A small binder against the cell division protein ZapC: notes on a series of edits

A binder for this site has to satisfy two kinds of chemistry at once. The target here is the cell division protein ZapC from Alteromonadaceae, a relative of the bacterial proteins that associate with the division protein FtsZ. Its surface at this site offers a strand whose backbone can pair with a strand from a partner, and beside it a greasy patch of leucine and phenylalanine side chains. Around that patch lie charged residues, both acidic and basic, and polar ones that lose water when they are covered. A good partner must fill the greasy patch, keep the strands paired, and place its charges sensibly at the rim. The structures and the outcomes described here are computed; no laboratory measurement of affinity supports them.

Target sequence: MLLPSGHWKWYIDKQSHFLMIELNAGLSFQTAFVDSQLQVIPENLYFEILHSQCFIESLEAVNQSNVPFEQSVKTQIALNATAAKCFHKPVIHKSWLYEKHPSCLVGPEQQLAWLSCNQESYLVLTLQQQGSLALCLNLSEDFKTADNKIHKQFSLINVHSDRLVSLEQINDDPIEQSNEHIN
Starting binder sequence: MSDEWKTYKGTKPTVGGRTIPVDIKAREISDNTYDVKQIHDGEVLLVLRVDLSKNPDALLQFVKIEEQ

Here is the predicted structure of the unmutated complex.
Amino acid sequence: MLLPSGHWKWYIDKQSHFLMIELNAGLSFQTAFVDSQLQVIPENLYFEILHSQCFIESLEAVNQSNVPFEQSVKTQIALNATAAKCFHKPVIHKSWLYEKHPSCLVGPEQQLAWLSCNQESYLVLTLQQQGSLALCLNLSEDFKTADNKIHKQFSLINVHSDRLVSLEQINDDPIEQSNEHIN
Amino acid sequence: MSDEWKTYKGTKPTVGGRTIPVDIKAREISDNTYDVKQIHDGEVLLVLRVDLSKNPDALLQFVKIEEQ
Repeated sequence: MLLPSGHWKWYIDKQSHFLMIELNAGLSFQTAFVDSQLQVIPENLYFEILHSQCFIESLEAVNQSNVPFEQSVKTQIALNATAAKCFHKPVIHKSWLYEKHPSCLVGPEQQLAWLSCNQESYLVLTLQQQGSLALCLNLSEDFKTADNKIHKQFSLINVHSDRLVSLEQINDDPIEQSNEHIN
Repeated sequence: MSDEWKTYKGTKPTVGGRTIPVDIKAREISDNTYDVKQIHDGEVLLVLRVDLSKNPDALLQFVKIEEQ
């Protein structure tokens, strides 16, 4: 399991404008976010305790699910979640694009949940909740909503919590999406 | 000489434990430093920057390259 370190360093790649994390000497990870989406970040900012806490909290939220993610995938999720929680500019909510559900999202602030539109369901990680709004990280492959916008993997989606259904952790069976469209 | 991408074969786990094939493309951007992309069906899934002189095993944390 990869653990955060005070030697981890944030930087903006000058050519691509993506926010990068130098994890070890000789290894950098590209986050899903470009500088125009982010608050101003000091040059070569080292991980602070708060950044490490965000990483650990996000990793724990993923680990508490029954989804059998590979460790490298969990790391990728947690790195992007940390970048989003710590530096992303506010995201305007767009709840009208998604299906409303009778049950509200219940449970910890960060959790896996389903977000549905056009009879398909998409896996997200909730990052933080403010009142009835939940900021979500898209864990699914790219998808398009009715406004013709493409929501890329690891992009942010802000919705009211009544658009989300907590991931069910029922028994020992493999996880199955009951809302998945049958071709 | 640093503009050419070289392609390797690798695998990536999916949700549910299955494995999919991916292309792993690497381009040297400076001495011993590479940009590395993991690609499936034309979609970039992951991008890393690695300096193999400092960390020869850096890629193994995120990618599985198929053995020859």

The starting binder was a minibinder of 68 residues. Its fourth strand ran along the target, with backbone hydrogen bonds from Val47 to the target's Gln30, from Arg49 to Ser28 and from Asp51 to Gly26. From the same strand, Leu46 and Leu48 reached the greasy patch, and Arg49 formed a salt bridge with the target's Asp13. The binder's helix added Ala58 and Phe62, the latter resting among Leu23, Leu27, Phe29 and Thr75 of the target. At the edge, the binder's Pro13 lay against Glu70 of the target. This design was the first parent, and each candidate below was compared with the parent of its moment.

The first candidate carried two edits in the fourth strand, methionine in place of Leu45 and valine in place of Leu48. When introduced into this binder, the pair was predicted to impair binding to the target, by a plain margin. Leu48 had covered both Leu27 and Phe29 of the target, whereas the valine covered only Leu27. At position 45, the backbone hydrogen bond to the target's Gln76 gave way to slight contact with Gln76 and Gln153. The smaller valine probably filled the greasy patch less well, but the two edits were not tested apart. The parent stayed as it was.

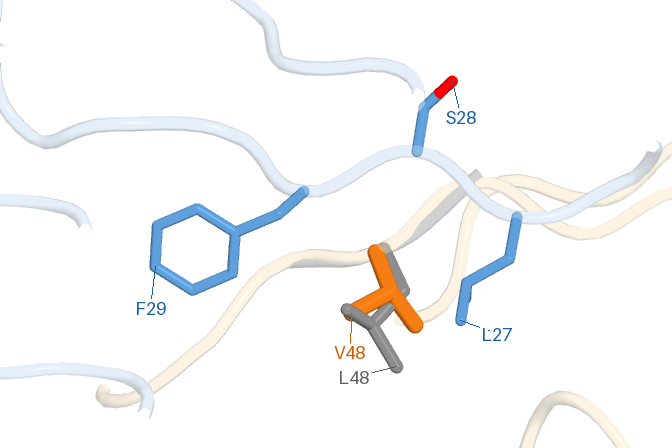
Valine in place of the binder's Leu48, with the old side chain in gray, the new one in orange and the target's Leu27, Ser28 and Phe29 in blue. These views use one predicted model apiece and draw its polar contacts as dashes; a bond that most other predictions lack is treated as absent in the text.

The next candidate had a single edit, lysine in place of Arg49, in the middle of the paired strand. Introduced into the parent, it was predicted to produce a large loss in binding to the target. Yet the lysine kept the salt bridge with the target's Asp13 and the backbone hydrogen bond with Ser28, and it even gained contact with Met20. Nearby, Leu45 lost its backbone hydrogen bond to Gln76. Both side chains are positively charged, so charge alone cannot account for the result, and the contacts leave the size of the loss unexplained. The parent was kept.

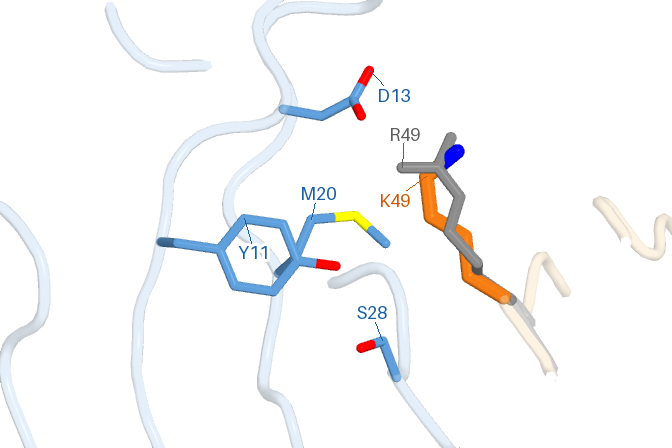
Lysine in place of the binder's Arg49, shown with the target's Tyr11, Asp13, Met20 and Ser28.

Two edits came together in the following candidate: glutamate in place of Gly16, in a loop, and phenylalanine in place of Leu48. As for this pair, the binder ended up with much worse predicted binding. Position 16 made only slight contact with the target's Pro68 before and after. At position 48, the leucine had lain against Leu27 and Phe29, and the phenylalanine kept only Leu27. A bulky, flat ring may suit this spot less well than leucine, though the glutamate could have contributed. The parent did not change.

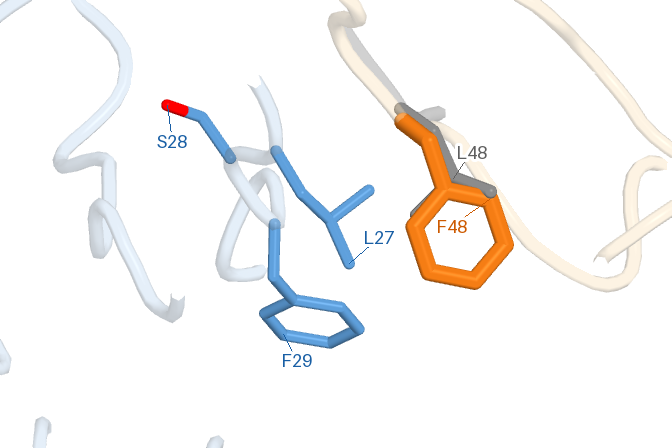
Phenylalanine in place of the binder's Leu48, shown with the target's Leu27, Ser28 and Phe29.

Phenylalanine in place of Leu48 returned in the next candidate, this time with tyrosine in place of Phe62 on the helix. When introduced into this binder, the two edits were predicted to impair binding severely. The modelling gave no dependable placement for either new side chain, so there are no new contacts to read. In the parent, Phe62 had sat among Leu23, Leu27, Phe29 and Thr75. Tyrosine brings a polar hydroxyl into that mostly greasy setting, which may have cost something, but the pair cannot be divided. The parent carried on.

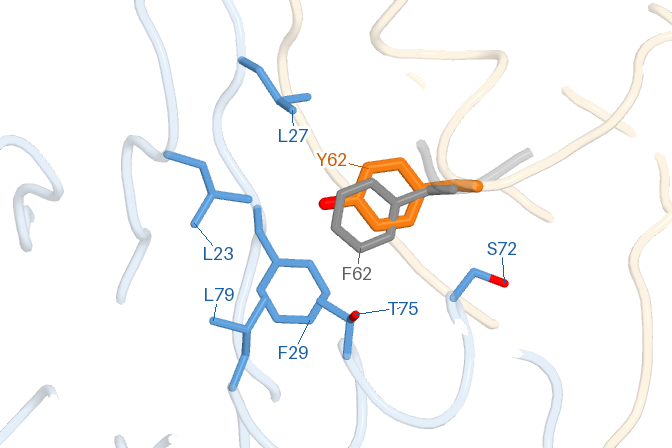
Tyrosine in place of the binder's Phe62, laid onto the earlier design's pose, with the target's Leu23, Leu27, Phe29, Ser72, Thr75 and Leu79.

A subtler candidate put isoleucine in place of Leu46, which leaned on the target's Phe29. Introduced into the parent, this edit was predicted to produce a large loss in binding to the target. Leucine and isoleucine have the same number of atoms and similar greasiness; they differ in where the side chain branches. That difference in shape is the likeliest reason, but no reliable position was predicted for the isoleucine, so the inference is a loose one. The parent remained in place.

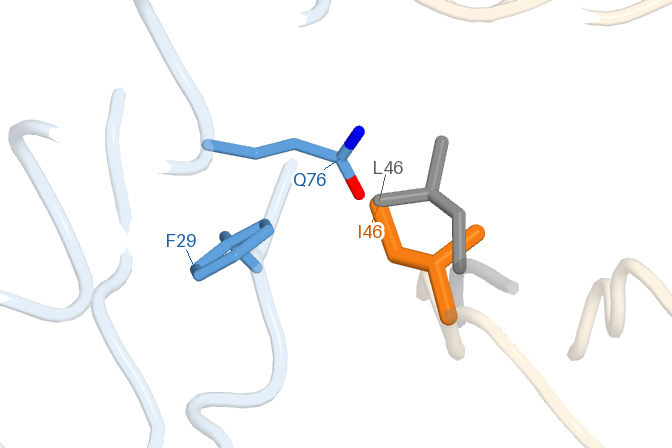
Isoleucine in place of the binder's Leu46, shown with the target's Phe29 and Gln76.

The next candidate changed the rim, with phenylalanine in place of Pro13 on the binder's first strand. As for this edit, the binder ended up with better predicted binding, by a plain margin. The proline had rested against the target's Glu70. The phenylalanine still did so, and position 13 now also made a backbone hydrogen bond to Glu70. That added bond may account for the gain. This candidate became the new parent, so the edits that follow were made in a binder carrying Phe13.

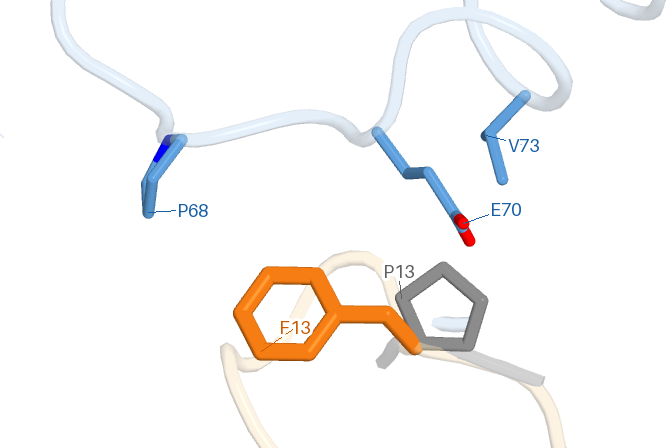
Phenylalanine in place of the binder's Pro13, shown with the target's Pro68, Glu70 and Val73.

In that new parent, a candidate placed tyrosine in place of Leu48, with nothing else altered. When introduced into this binder, the edit was predicted to impair binding to the target severely. Leu48 had covered Phe29 of the target; the tyrosine only grazed Leu27, Ser28 and Phe29. The helix was affected too: Ala58 lost its contact with Leu27, and Phe62 lost Leu23 and Phe29 while gaining Ser72. The large, partly polar ring probably did not settle into the space leucine had used. The binder with Phe13 stayed the parent.

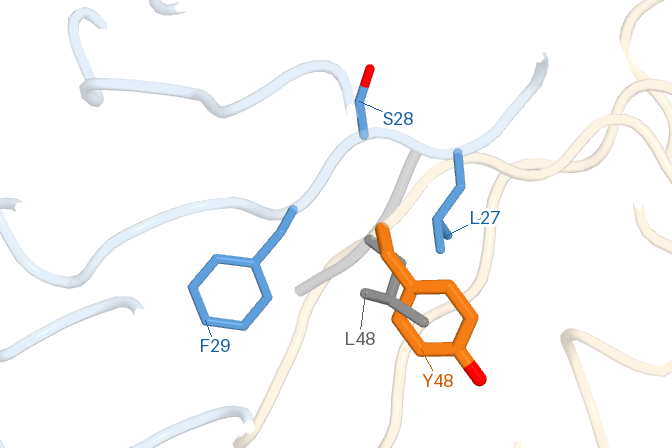
Tyrosine in place of the binder's Leu48, shown with the target's Leu27, Ser28 and Phe29.

The next candidate combined glutamate in place of Phe13 with leucine in place of Gln61 on the helix. Introduced into the parent, the two edits were predicted to produce a plain gain in binding to the target. Position 13 kept its backbone hydrogen bond to Glu70, but the new glutamate put a negative charge near the negative Glu70, which would normally be unfavorable. Position 61 touched the target only lightly in either form. Elsewhere, Val15 gained a backbone hydrogen bond with Asn183, and Phe62 gained contact with Leu79. These changes fit a gain, but neither edit was tested alone, so neither can be credited. This candidate, with Glu13 and Leu61, became the parent.

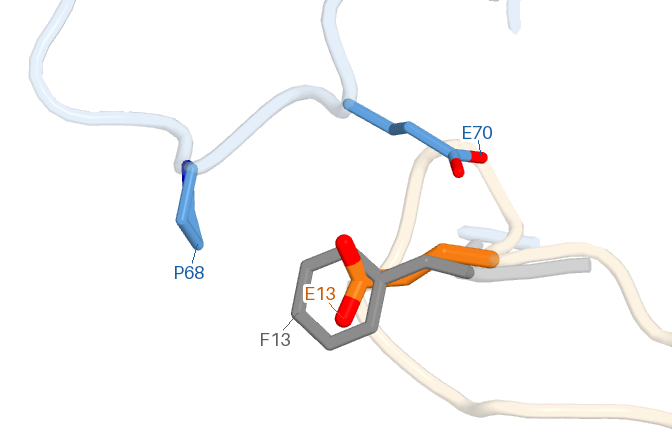
Glutamate in place of the binder's Phe13, shown with the target's Pro68 and Glu70.

Charge was reversed at another edge when glutamate was put in place of Lys54, in a loop. As for this edit, the binder ended up with plainly worse predicted binding. The lysine had lain against the target's Gly26, and the glutamate lay against both Ala25 and Gly26, so contact was not lost. The swap from positive to negative may matter through the wider surroundings, but the listed contacts do not show how. The parent was unchanged.

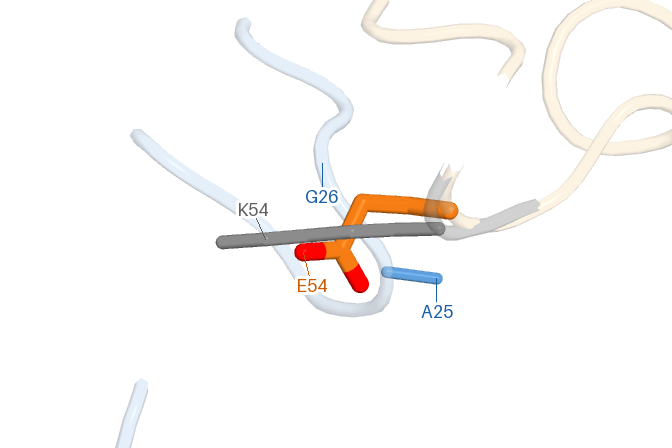
Glutamate in place of the binder's Lys54, shown with the target's Ala25 and Gly26.

Another candidate joined threonine in place of Val47 to tyrosine in place of Leu48. When introduced into this binder, the pair was predicted to impair binding to the target by a large margin. The threonine held on to everything the valine had done, both the backbone hydrogen bond with Gln30 and the contact with it. The tyrosine again made only glancing contact, now with Leu27, Ser28, Phe29 and Gln30. Since tyrosine alone at position 48 had brought a large loss in the earlier parent, it is the likelier source here, and the effect of the threonine cannot be read. The parent held.

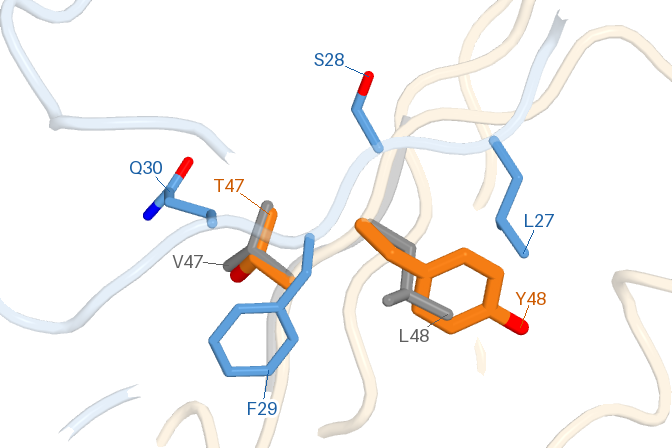
Threonine in place of the binder's Val47 and tyrosine in place of Leu48, shown with the target's Leu27, Ser28, Phe29 and Gln30.

Lysine in place of Glu13 was then tried alongside tyrosine in place of Val50. Introduced into the parent, these edits were predicted to produce a large loss in binding to the target. On charge alone this is surprising, because a lysine near the target's Glu70 removes the clash of like charges. Position 13 kept its backbone hydrogen bond to Glu70, and Tyr50 lay on Leu27, where the valine had made only slight contact. Val15, however, lost its backbone hydrogen bond with Asn183. That may be part of the cost, but the contacts do not explain so large a loss or say which edit caused it. The parent stood.

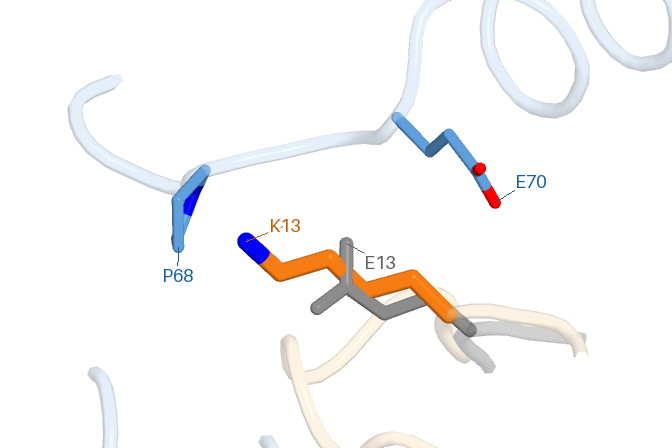
Lysine in place of the binder's Glu13, shown with the target's Pro68 and Glu70.

Position 13 was changed again in a candidate with histidine in place of Glu13 and threonine in place of Asp51. As for this pair, the binder ended up binding much worse by prediction. In the parent, Asp51 paired through its backbone with the target's Gly26, and Glu13 lay beside Glu70. Neither replacement was placed with any certainty, so the contacts offer no explanation, and the loss cannot be assigned to one edit. The parent was retained.

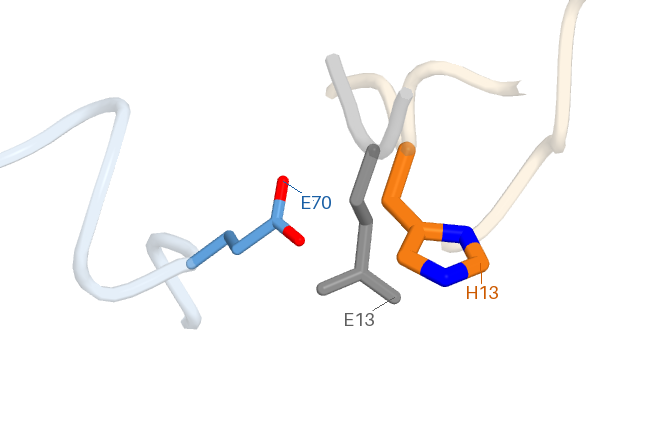
Histidine in place of the binder's Glu13, laid onto the earlier design's pose, with the target's Glu70.

Lysine in place of Arg49 came back, now with serine in place of Gly16. When introduced into this binder, the two edits were predicted to have next to no effect on binding to the target. The lysine once more kept the salt bridge with Asp13 and the backbone hydrogen bond with Ser28, and again reached Met20. Around it, Thr14 and Val15 each lost a contact with Asn183. The same lysine alone had brought a large predicted loss in the starting binder, so its effect seems to depend on the rest of the binder, or the predictions are unsteady here. The parent was not replaced.

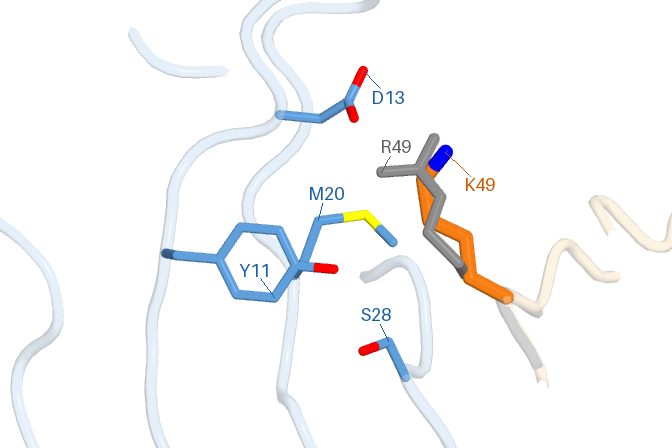
Lysine in place of the binder's Arg49, in the candidate that also carried serine at position 16, with the target's Tyr11, Asp13, Met20 and Ser28.

The lysine at position 49 was next paired with glutamate in place of Lys54. Introduced into the parent, this combination was predicted to produce a plain loss in binding to the target. This time the lysine no longer formed the salt bridge with Asp13, though it kept Met20 and the backbone bond with Ser28. The glutamate lay on Ala25 and Gly26, as it had before. Because that glutamate alone had already brought a plain loss in this same parent, the result does not show that the lysine added harm. The parent went forward.

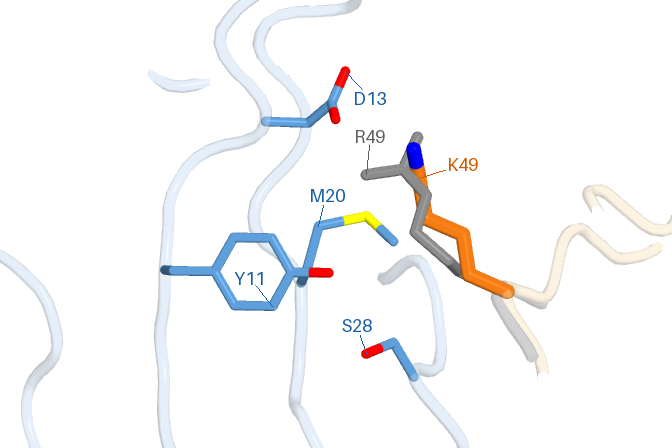
Lysine in place of the binder's Arg49, in the candidate that also carried glutamate at position 54, with the target's Tyr11, Asp13, Met20 and Ser28.

Serine in place of Gly16 was then examined alone. As for this edit, the binder ended up binding about as well as before, by prediction. The glycine had barely met the target's Ile182 and Asn183, and the serine had no lasting contact. Thr14 and Val15 lost contacts with those same target residues, including Val15's backbone hydrogen bond with Asn183, yet the prediction hardly moved. This stretch may therefore carry little of the binding. The parent stayed.

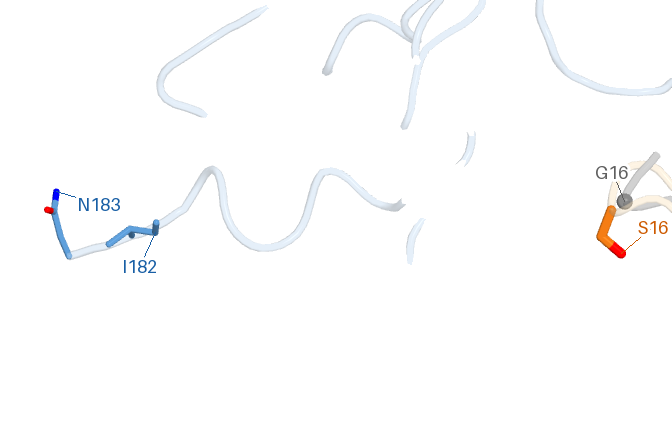
Serine in place of the binder's Gly16, shown with the target's Ile182 and Asn183.

Two positions on the fourth strand changed together in the next candidate, with isoleucine in place of Glu43 and proline in place of Arg49. When introduced into this binder, the edits were predicted to impair binding to the target by a large margin. In the parent, Glu43 formed a salt bridge with the target's Lys152 while lying close to the like-charged Asp142, and Arg49 held Asp13 and paired with Ser28. Neither new residue had a trustworthy modelled position. Both edits removed a charge, and proline is a poor fit for a paired strand, so a loss is unsurprising, but its division between them is unknown. The parent was kept once more.

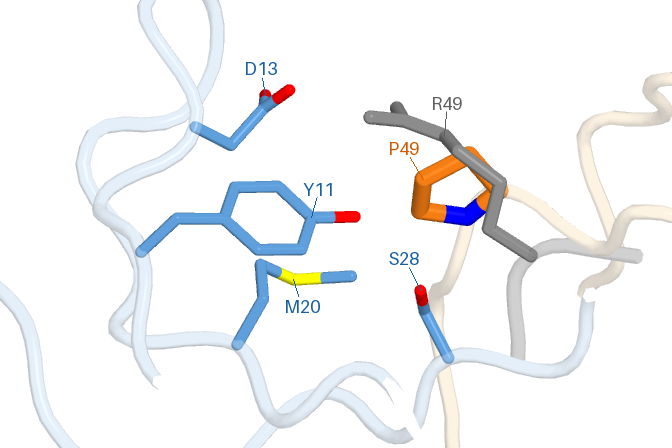
Proline in place of the binder's Arg49, laid onto the earlier design's pose, with the target's Tyr11, Asp13, Met20 and Ser28.

Position 43 was also changed alone, with lysine in place of Glu43. Introduced into the parent, this edit was predicted to produce no real net change in binding to the target. The glutamate had a salt bridge with Lys152 and an unfavorable neighbor in Asp142; the lysine formed a salt bridge with Asp142 instead. One charge pairing seems to have replaced another, because the target offers both signs here. The parent was left as it stood.

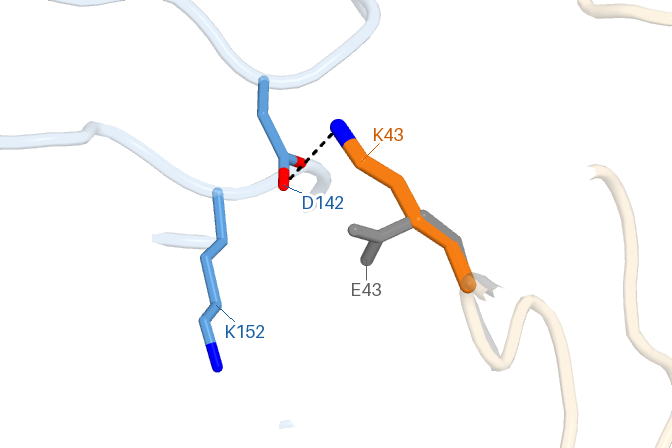
Lysine in place of the binder's Glu43, shown with the target's Asp142 and Lys152.

The best design overall was thus the binder with glutamate at position 13 and leucine at position 61, predicted to bind far better than the starting one. In its model, Lys64 of the binder also formed a salt bridge with the target's Glu70.

Final binder sequence: MSDEWKTYKGTKETVGGRTIPVDIKAREISDNTYDVKQIHDGEVLLVLRVDLSKNPDALLLFVKIEEQ

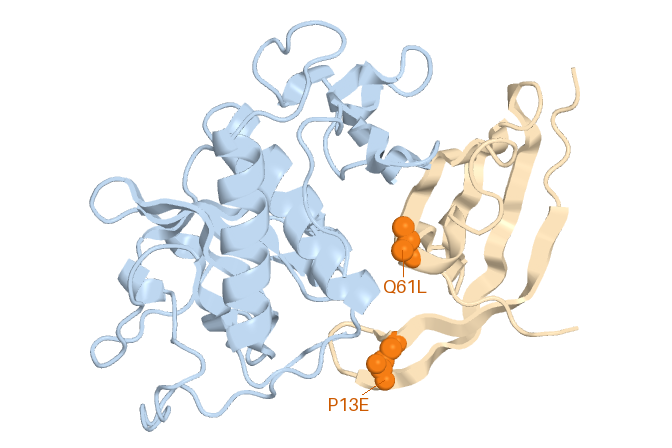
The whole final complex, with the target in pale blue, the binder in pale orange and the side chains that differ from the start as orange spheres.

What this target wants, as far as the predictions go, is a well-shaped greasy core held by a paired strand. They favor leucine at position 48, against Leu27 and Phe29: tyrosine alone brought a large loss, and valine and phenylalanine did poorly in company with other edits. They favor leucine at position 46, where even isoleucine was much worse. Phe62 fills the patch from the helix, and the one edit tried there came with another, so keeping it is prudent rather than proven.

Along the strand, the backbone pairing of positions 47, 49 and 51 with Gln30, Ser28 and Gly26 is worth protecting, and proline is best avoided there. At position 49 the predictions lean toward arginine, facing Asp13, although lysine ranged from much worse to neutral depending on the binder around it. At the rim, position 13 improved from proline to phenylalanine, and again with glutamate when Leu61 came too; lysine and histidine fared badly there, but only alongside other edits. Position 54 favors lysine over glutamate. Position 43 tolerates either charge, since Asp142 and Lys152 are both at hand, while position 16 accepts glycine or serine. The broader lesson is to fit the greasy patch by shape as well as by greasiness, and not to judge a rim position by its nearest charge alone.